Scientist: What surface does this antibody Fv cover on its target, an HTH crp-type domain-containing protein from Actinoplanes?

Target sequence: MTDPHRQIVFAGGSPWAAFSQNEMYKLAGESSTGPLHIRVLFAAMGKMNAFGHAELRVGELARILGTVTDTGEVMACRRDSVSAAIKEAKSRGLIAPESKARCLVLRHHIFQKSTKDRWRCSVHDLD

Starting antibody: VH: QVQLVQSGAEVKKPGSSVKVSCKASGGTFSNNLIHWVRQAPGQGLEWIGRINFTSGATNYNQKFKGRATITADKSTSTAYMELSSLRSEDTAVYYCARVTYQPFQGLEYWGQGTLVTVSS VL: QIQLTQSPSSLSASVGDRVTITCSASSSVDFLYWYQQKPGKAPKAWIYYDDMLESGVPSRFSGSGSGTDYTLTISSLQPEDFATYYCQQTNKGTYTFGGGTKVEIK

Colleague: It covers helices bearing Y25, K26, K47, R63 and I64, a loop bearing R57, and the strands and turn from V68 to V74. Antibody residues are marked heavy or light and numbered sequentially along each chain; the others are the target's. All structures and outcomes here come from computer prediction, not from an assay.

Scientist: Light Y49, in CDR-L2, rests against Y25 and I64. What does light Y49N do?

Colleague: It is expected to enhance affinity and becomes the template for further edits. Asparagine keeps Y25 and releases I64, while neighboring light Y48 gains contact with Y25 and a hydrogen bond to N22. The smaller side chain may let the loop settle better.

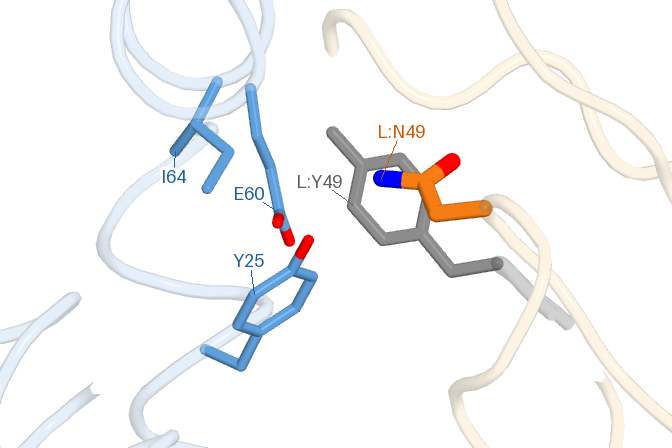
Light Y49N near target Y25 and I64, with the old side chain gray, the new one orange and target residues blue. These views use one predicted model apiece and draw its polar contacts as dashes; the discussion ignores those that don't recur across predictions.

Scientist: And heavy T100R + light F31W? Heavy T100 has no stable partner, and light F31, in CDR-L1, lies against R63.

Colleague: This mutant outperforms in silico, so both edits stay. Tryptophan spreads across E60, R63 and I64, while the arginine finds no lasting contact. The larger ring plausibly explains the gain, though neither edit is tested alone.

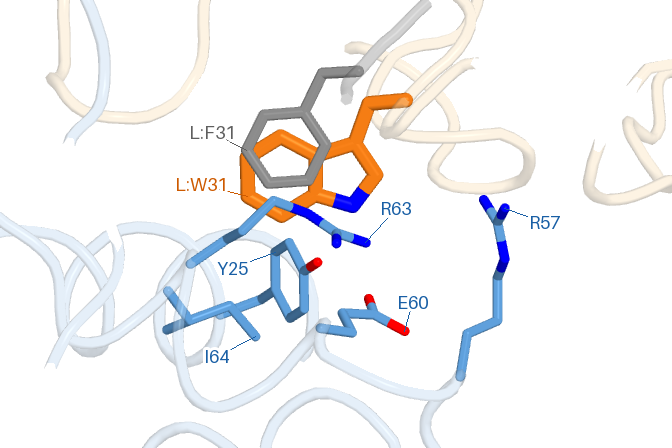
Light F31W with target E60, R63 and I64.

Scientist: Heavy Q102, in CDR-H3, touches V68. How does heavy Q102I fare?

Colleague: It is expected to be a weaker binder, so glutamine stays. Isoleucine still touches V68. Elsewhere, heavy L33 reaches G72 and light D30 loses a backbone hydrogen bond to R63, but these shifts don't clearly explain the result.

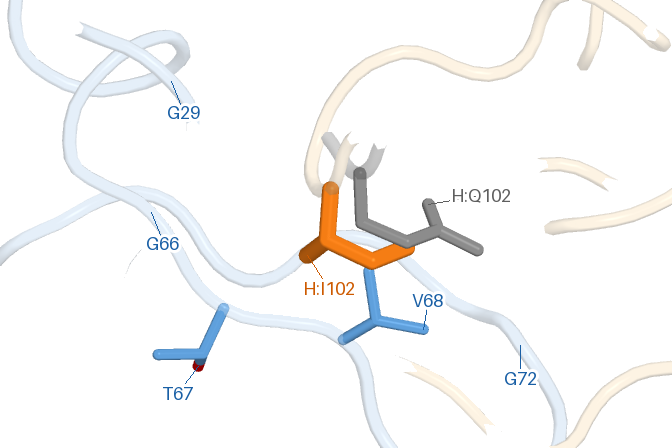
Heavy Q102I with target G66, T67 and V68.

Scientist: What about heavy Y101F + heavy F104Y + light K92G? In CDR-H3, heavy Y101 touches K26, and heavy F104 covers Y25, K26 and G29. Light K92, in CDR-L3, grazes E73.

Colleague: The mutant is expected to be a stronger binder and becomes the template. Heavy Y104 hydrogen-bonds to the backbone of Y25 and G29 and also reaches I64. Heavy F101 leaves K26, and light G92 remains peripheral. The added hydroxyl probably anchors the ring to the helix, although its share isn't isolated. The gain comes despite heavy E108 losing a salt bridge to K26.

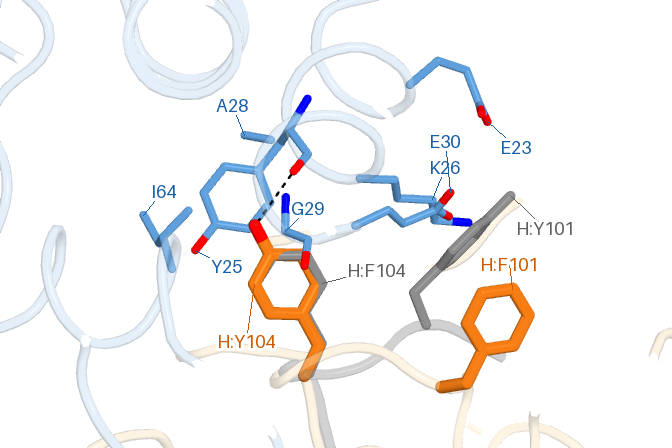
Heavy F104Y + heavy Y101F with target Y25, K26 and G29.

Scientist: Heavy R100 now sits near the likewise positive K26, and light G93 brushes E73. What happens with heavy R100Y + light G93A?

Colleague: The pair is expected to reduce affinity and is dropped. The like-charge pairing disappears, but tyrosine finds no stable partner, and alanine still only brushes E73. Hydrogen bonds from light V29 to R57 and light W31 to E60 are lost, which may outweigh any relief from repulsion.

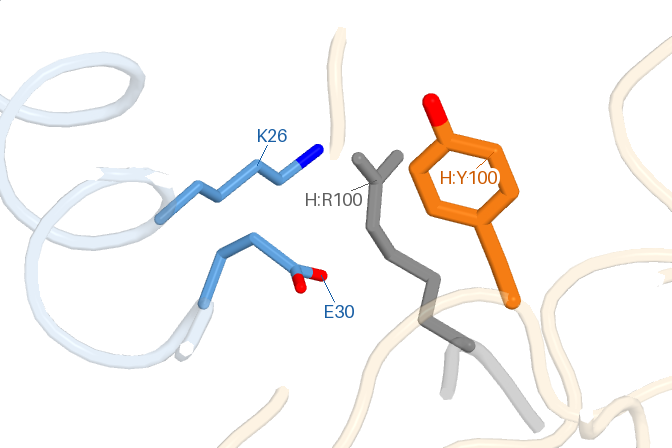
Heavy R100Y with target K26 and E30.

Scientist: Light M52, in CDR-L2, lies on N22 and Y25. What does light M52F bring?

Colleague: It underperforms in silico, and methionine stays. Phenylalanine keeps both contacts and reaches K47, but light D51 loses its salt bridge to that lysine, and heavy Y104 leaves I64. A rigid ring may disturb neighbors that flexible methionine accommodates.

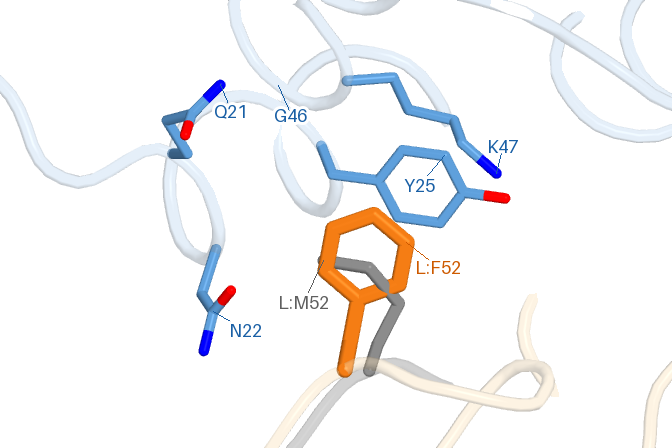
Light M52F with target N22, Y25 and K47.

Scientist: How about light D30R + light D51Q + light L53S? The aspartates form salt bridges with R63 and K47, respectively, and the leucine's backbone hydrogen-bonds to N22.

Colleague: This is expected to be a much weaker binder, so the template stands. No reliable bound arrangement emerges, leaving the new contacts unknown. Removing two negative charges and adding a positive one probably suits this basic surface poorly.

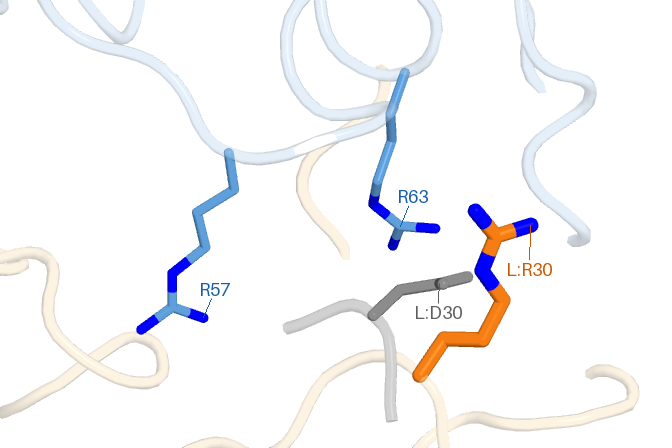
Light D30R with target R57 and R63.

Scientist: And heavy Y104F + light N49Y + light M52Q? All three old residues touch Y25, with heavy Y104 and light N49 also hydrogen-bonding to it.

Colleague: The mutant underperforms badly in silico and is set aside. Heavy F104 loses the bonds to the target backbone and retains only Y25. Light Y49 touches Y25 without a hydrogen bond, and light Q52 merely skims K47. Undoing two earlier edits seems to loosen the hold on this helix, but the glutamine may contribute too.

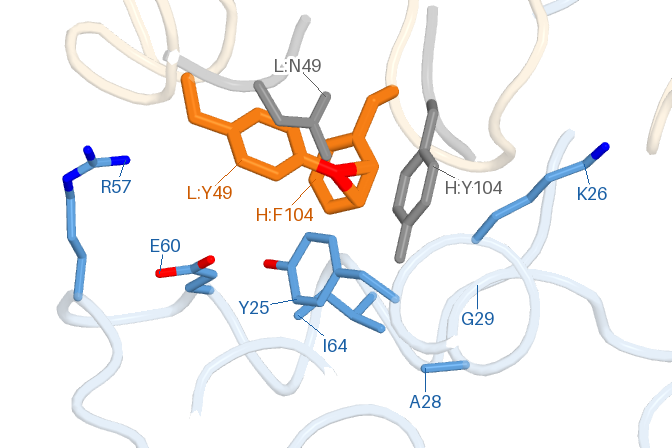
Heavy Y104F + light N49Y with target Y25, K26, G29 and I64.

Scientist: Besides its salt bridge, light D30 in CDR-L1 makes backbone hydrogen bonds to R57 and R63. What does light D30W do?

Colleague: It is expected to reduce affinity, so aspartate stays. Tryptophan lies across R57, G59, E60 and R63 and keeps the backbone bond to R63, but loses the salt bridge and the bond to R57. Broader packing apparently cannot replace them.

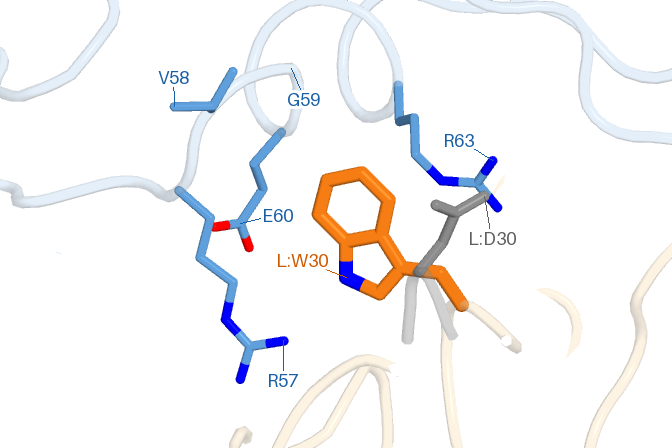
Light D30W with target R57, G59, E60 and R63.

Scientist: What about heavy R50K + heavy N59S + light N49D? In CDR-H2, heavy R50 bonds to the T71 backbone and touches G72, while heavy N59 grazes T71. Light N49 bonds to Y25.

Colleague: Together they are expected to reduce affinity sharply, and none is kept. Lysine and aspartate preserve the hydrogen bonds, but lysine loses G72 and serine has no stable contact. The backbones of light V29 and light D30 also release R57. The new negative charge might sit poorly near E60, though the cause is unresolved.

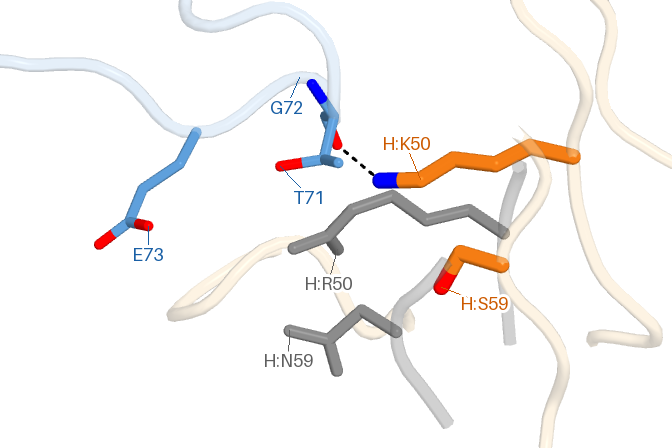
Heavy R50K + heavy N59S with target T71, G72 and E73.

Scientist: How does heavy Q102H + light D30Q fare? Heavy Q102 now only skims G29, E30 and V68, while light D30 engages R57 and R63.

Colleague: It is expected to be a far weaker binder and is discarded. Histidine settles against T67 and V68, while light Q30 touches R63 without the salt bridge or backbone bonds. Losing aspartate is the likelier cause, given light D30W, but histidine isn't cleared.

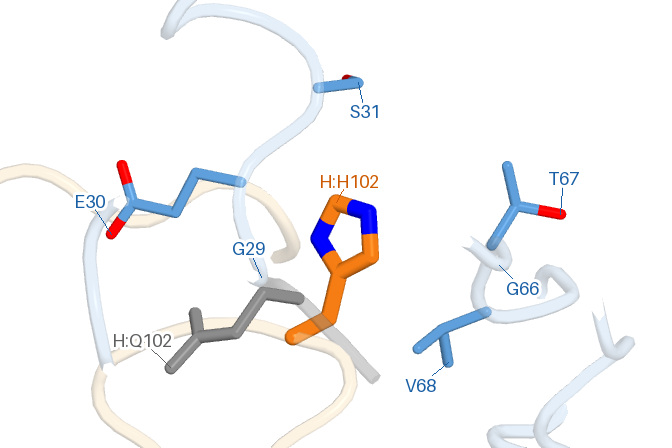
Heavy Q102H with target G29, E30, T67 and V68.

Scientist: And light D30Y alone, at that same site beside R57 and R63?

Colleague: It underperforms by a wide margin in silico, leaving the template unchanged. Tyrosine contacts R57, E60 and R63 and hydrogen-bonds to the E60 backbone. However, the salt bridge goes, as does the bond from light W31 to E60. Charge again seems to matter more here than contact area.

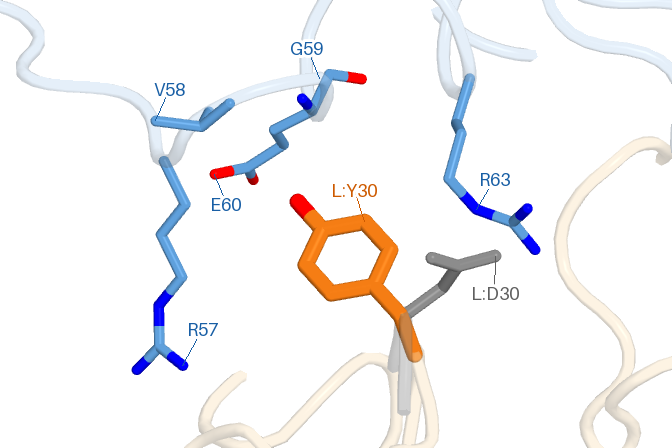
Light D30Y with target R57, E60 and R63.

Scientist: What of heavy Y104F + light D30N + light M52Q? The old residues respectively bond to the Y25 and G29 backbone, pair with R63, and cover N22 and Y25.

Colleague: The combination is expected to reduce affinity greatly and is dropped. Heavy F104 keeps its packing but loses the hydrogen bonds, light N30 only rests against R63, and light Q52 retains only Y25. Similar shapes apparently don't suffice without the same chemistry, though the blame can't be divided.

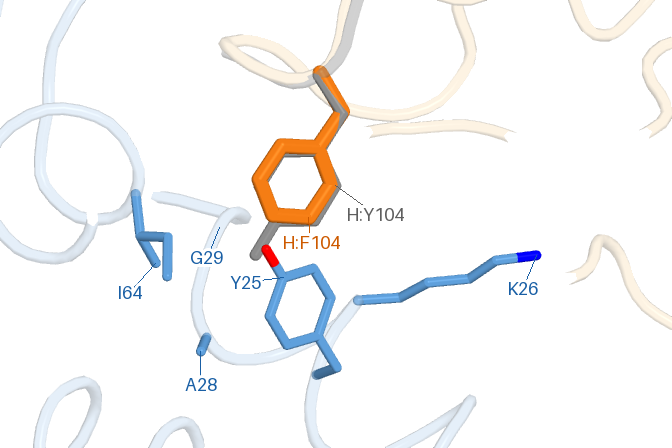
Heavy Y104F with target Y25, K26, G29 and I64.

Scientist: Heavy R100 is still near K26, and light N49 still bonds to Y25. What does heavy R100K + light N49F do?

Colleague: It is expected to be a much weaker binder, so neither edit stays. Lysine has no lasting contact. Phenylalanine touches Y25 and I64, like the starting tyrosine, but lacks asparagine's hydrogen bond, and CDR-H2 loses contacts with D70 and G72. This fits a ring being unfavorable at light 49, although lysine may share responsibility.

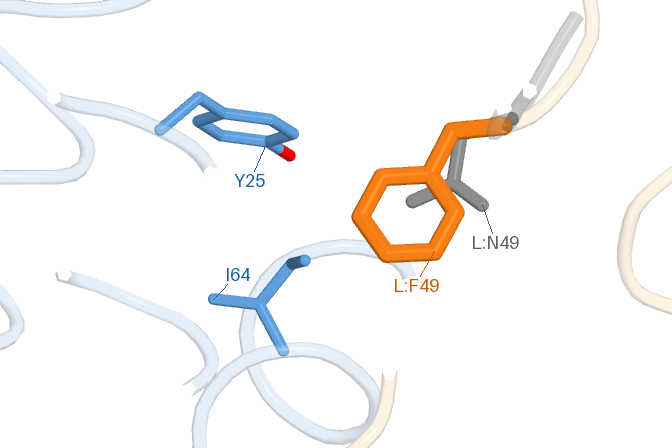
Light N49F with target Y25 and I64.

Scientist: What about heavy N59S by itself, where asparagine only brushes T71?

Colleague: It performs about the same in silico, and the template keeps asparagine. Serine is just as marginal against T71. That suggests the earlier triple mutant suffers mainly from heavy R50K, light N49D or both.

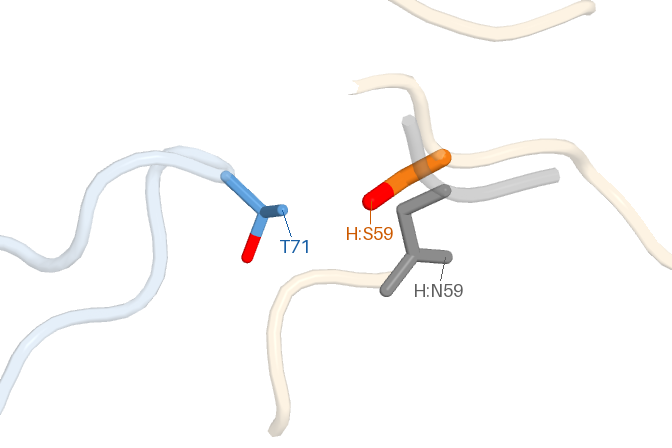
Heavy N59S with target T71.

Scientist: Heavy N52, in CDR-H2, hydrogen-bonds to both the side chain and backbone of D70. How does heavy N52L fare?

Colleague: It underperforms in silico and isn't kept. Leucine hardly reaches D70, and heavy S55 loses its own bond to that residue. This acidic turn probably needs hydrogen-bonding partners, which a hydrocarbon side chain cannot supply.

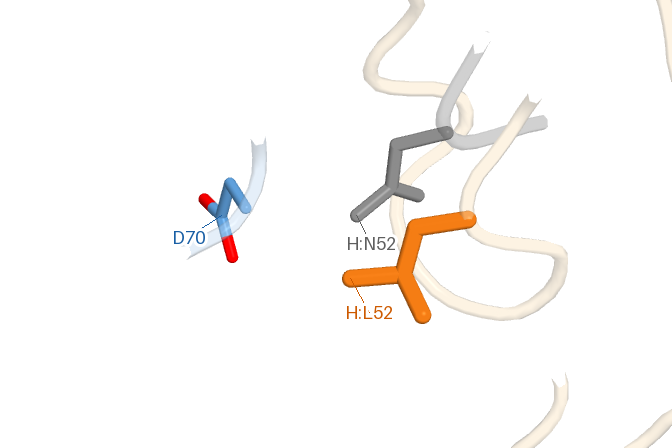
Heavy N52L with target D70.

Scientist: Which design is best overall?

Colleague: The template carrying heavy T100R + heavy Y101F + heavy F104Y + light F31W + light Y49N + light K92G. It is expected to be a far stronger binder than the starting antibody, and its interface is predicted with confidence.

Final sequence: VH: QVQLVQSGAEVKKPGSSVKVSCKASGGTFSNNLIHWVRQAPGQGLEWIGRINFTSGATNYNQKFKGRATITADKSTSTAYMELSSLRSEDTAVYYCARVRFQPYQGLEYWGQGTLVTVSS VL: QIQLTQSPSSLSASVGDRVTITCSASSSVDWLYWYQQKPGKAPKAWIYNDDMLESGVPSRFSGSGSGTDYTLTISSLQPEDFATYYCQQTNGGTYTFGGGTKVEIK

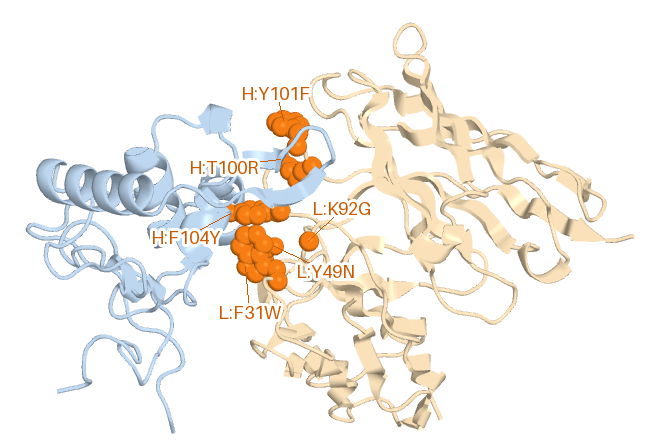
The whole final complex, with the target pale blue, the antibody pale orange and side chains that differ from the start as orange spheres.

Scientist: So what does this target want from a binder?

Colleague: Around Y25, the predictions favor tyrosine at heavy 104 to pack and bond to the helix backbone, small neutral asparagine at light 49, and flexible methionine at light 52. They favor tryptophan at light 31 across E60, R63 and I64, though both it and heavy Y104 are supported only by combined edits.

The basic R63, R57 and K47 are met by aspartates at light 30, 50 and 51, with the clearest evidence for light 30. At the D70 turn, the predictions favor hydrogen-bond donors, especially heavy N52, alongside heavy R50 and heavy S55. Heavy 59 tolerates serine.

They argue against removing the charge at light 30, placing rings at light 30, 49 or 52, and using branched hydrocarbons at heavy 52 or 102. Extra packing is predicted to be a poor trade on this surface when it costs light 30 or light 51 its salt bridge.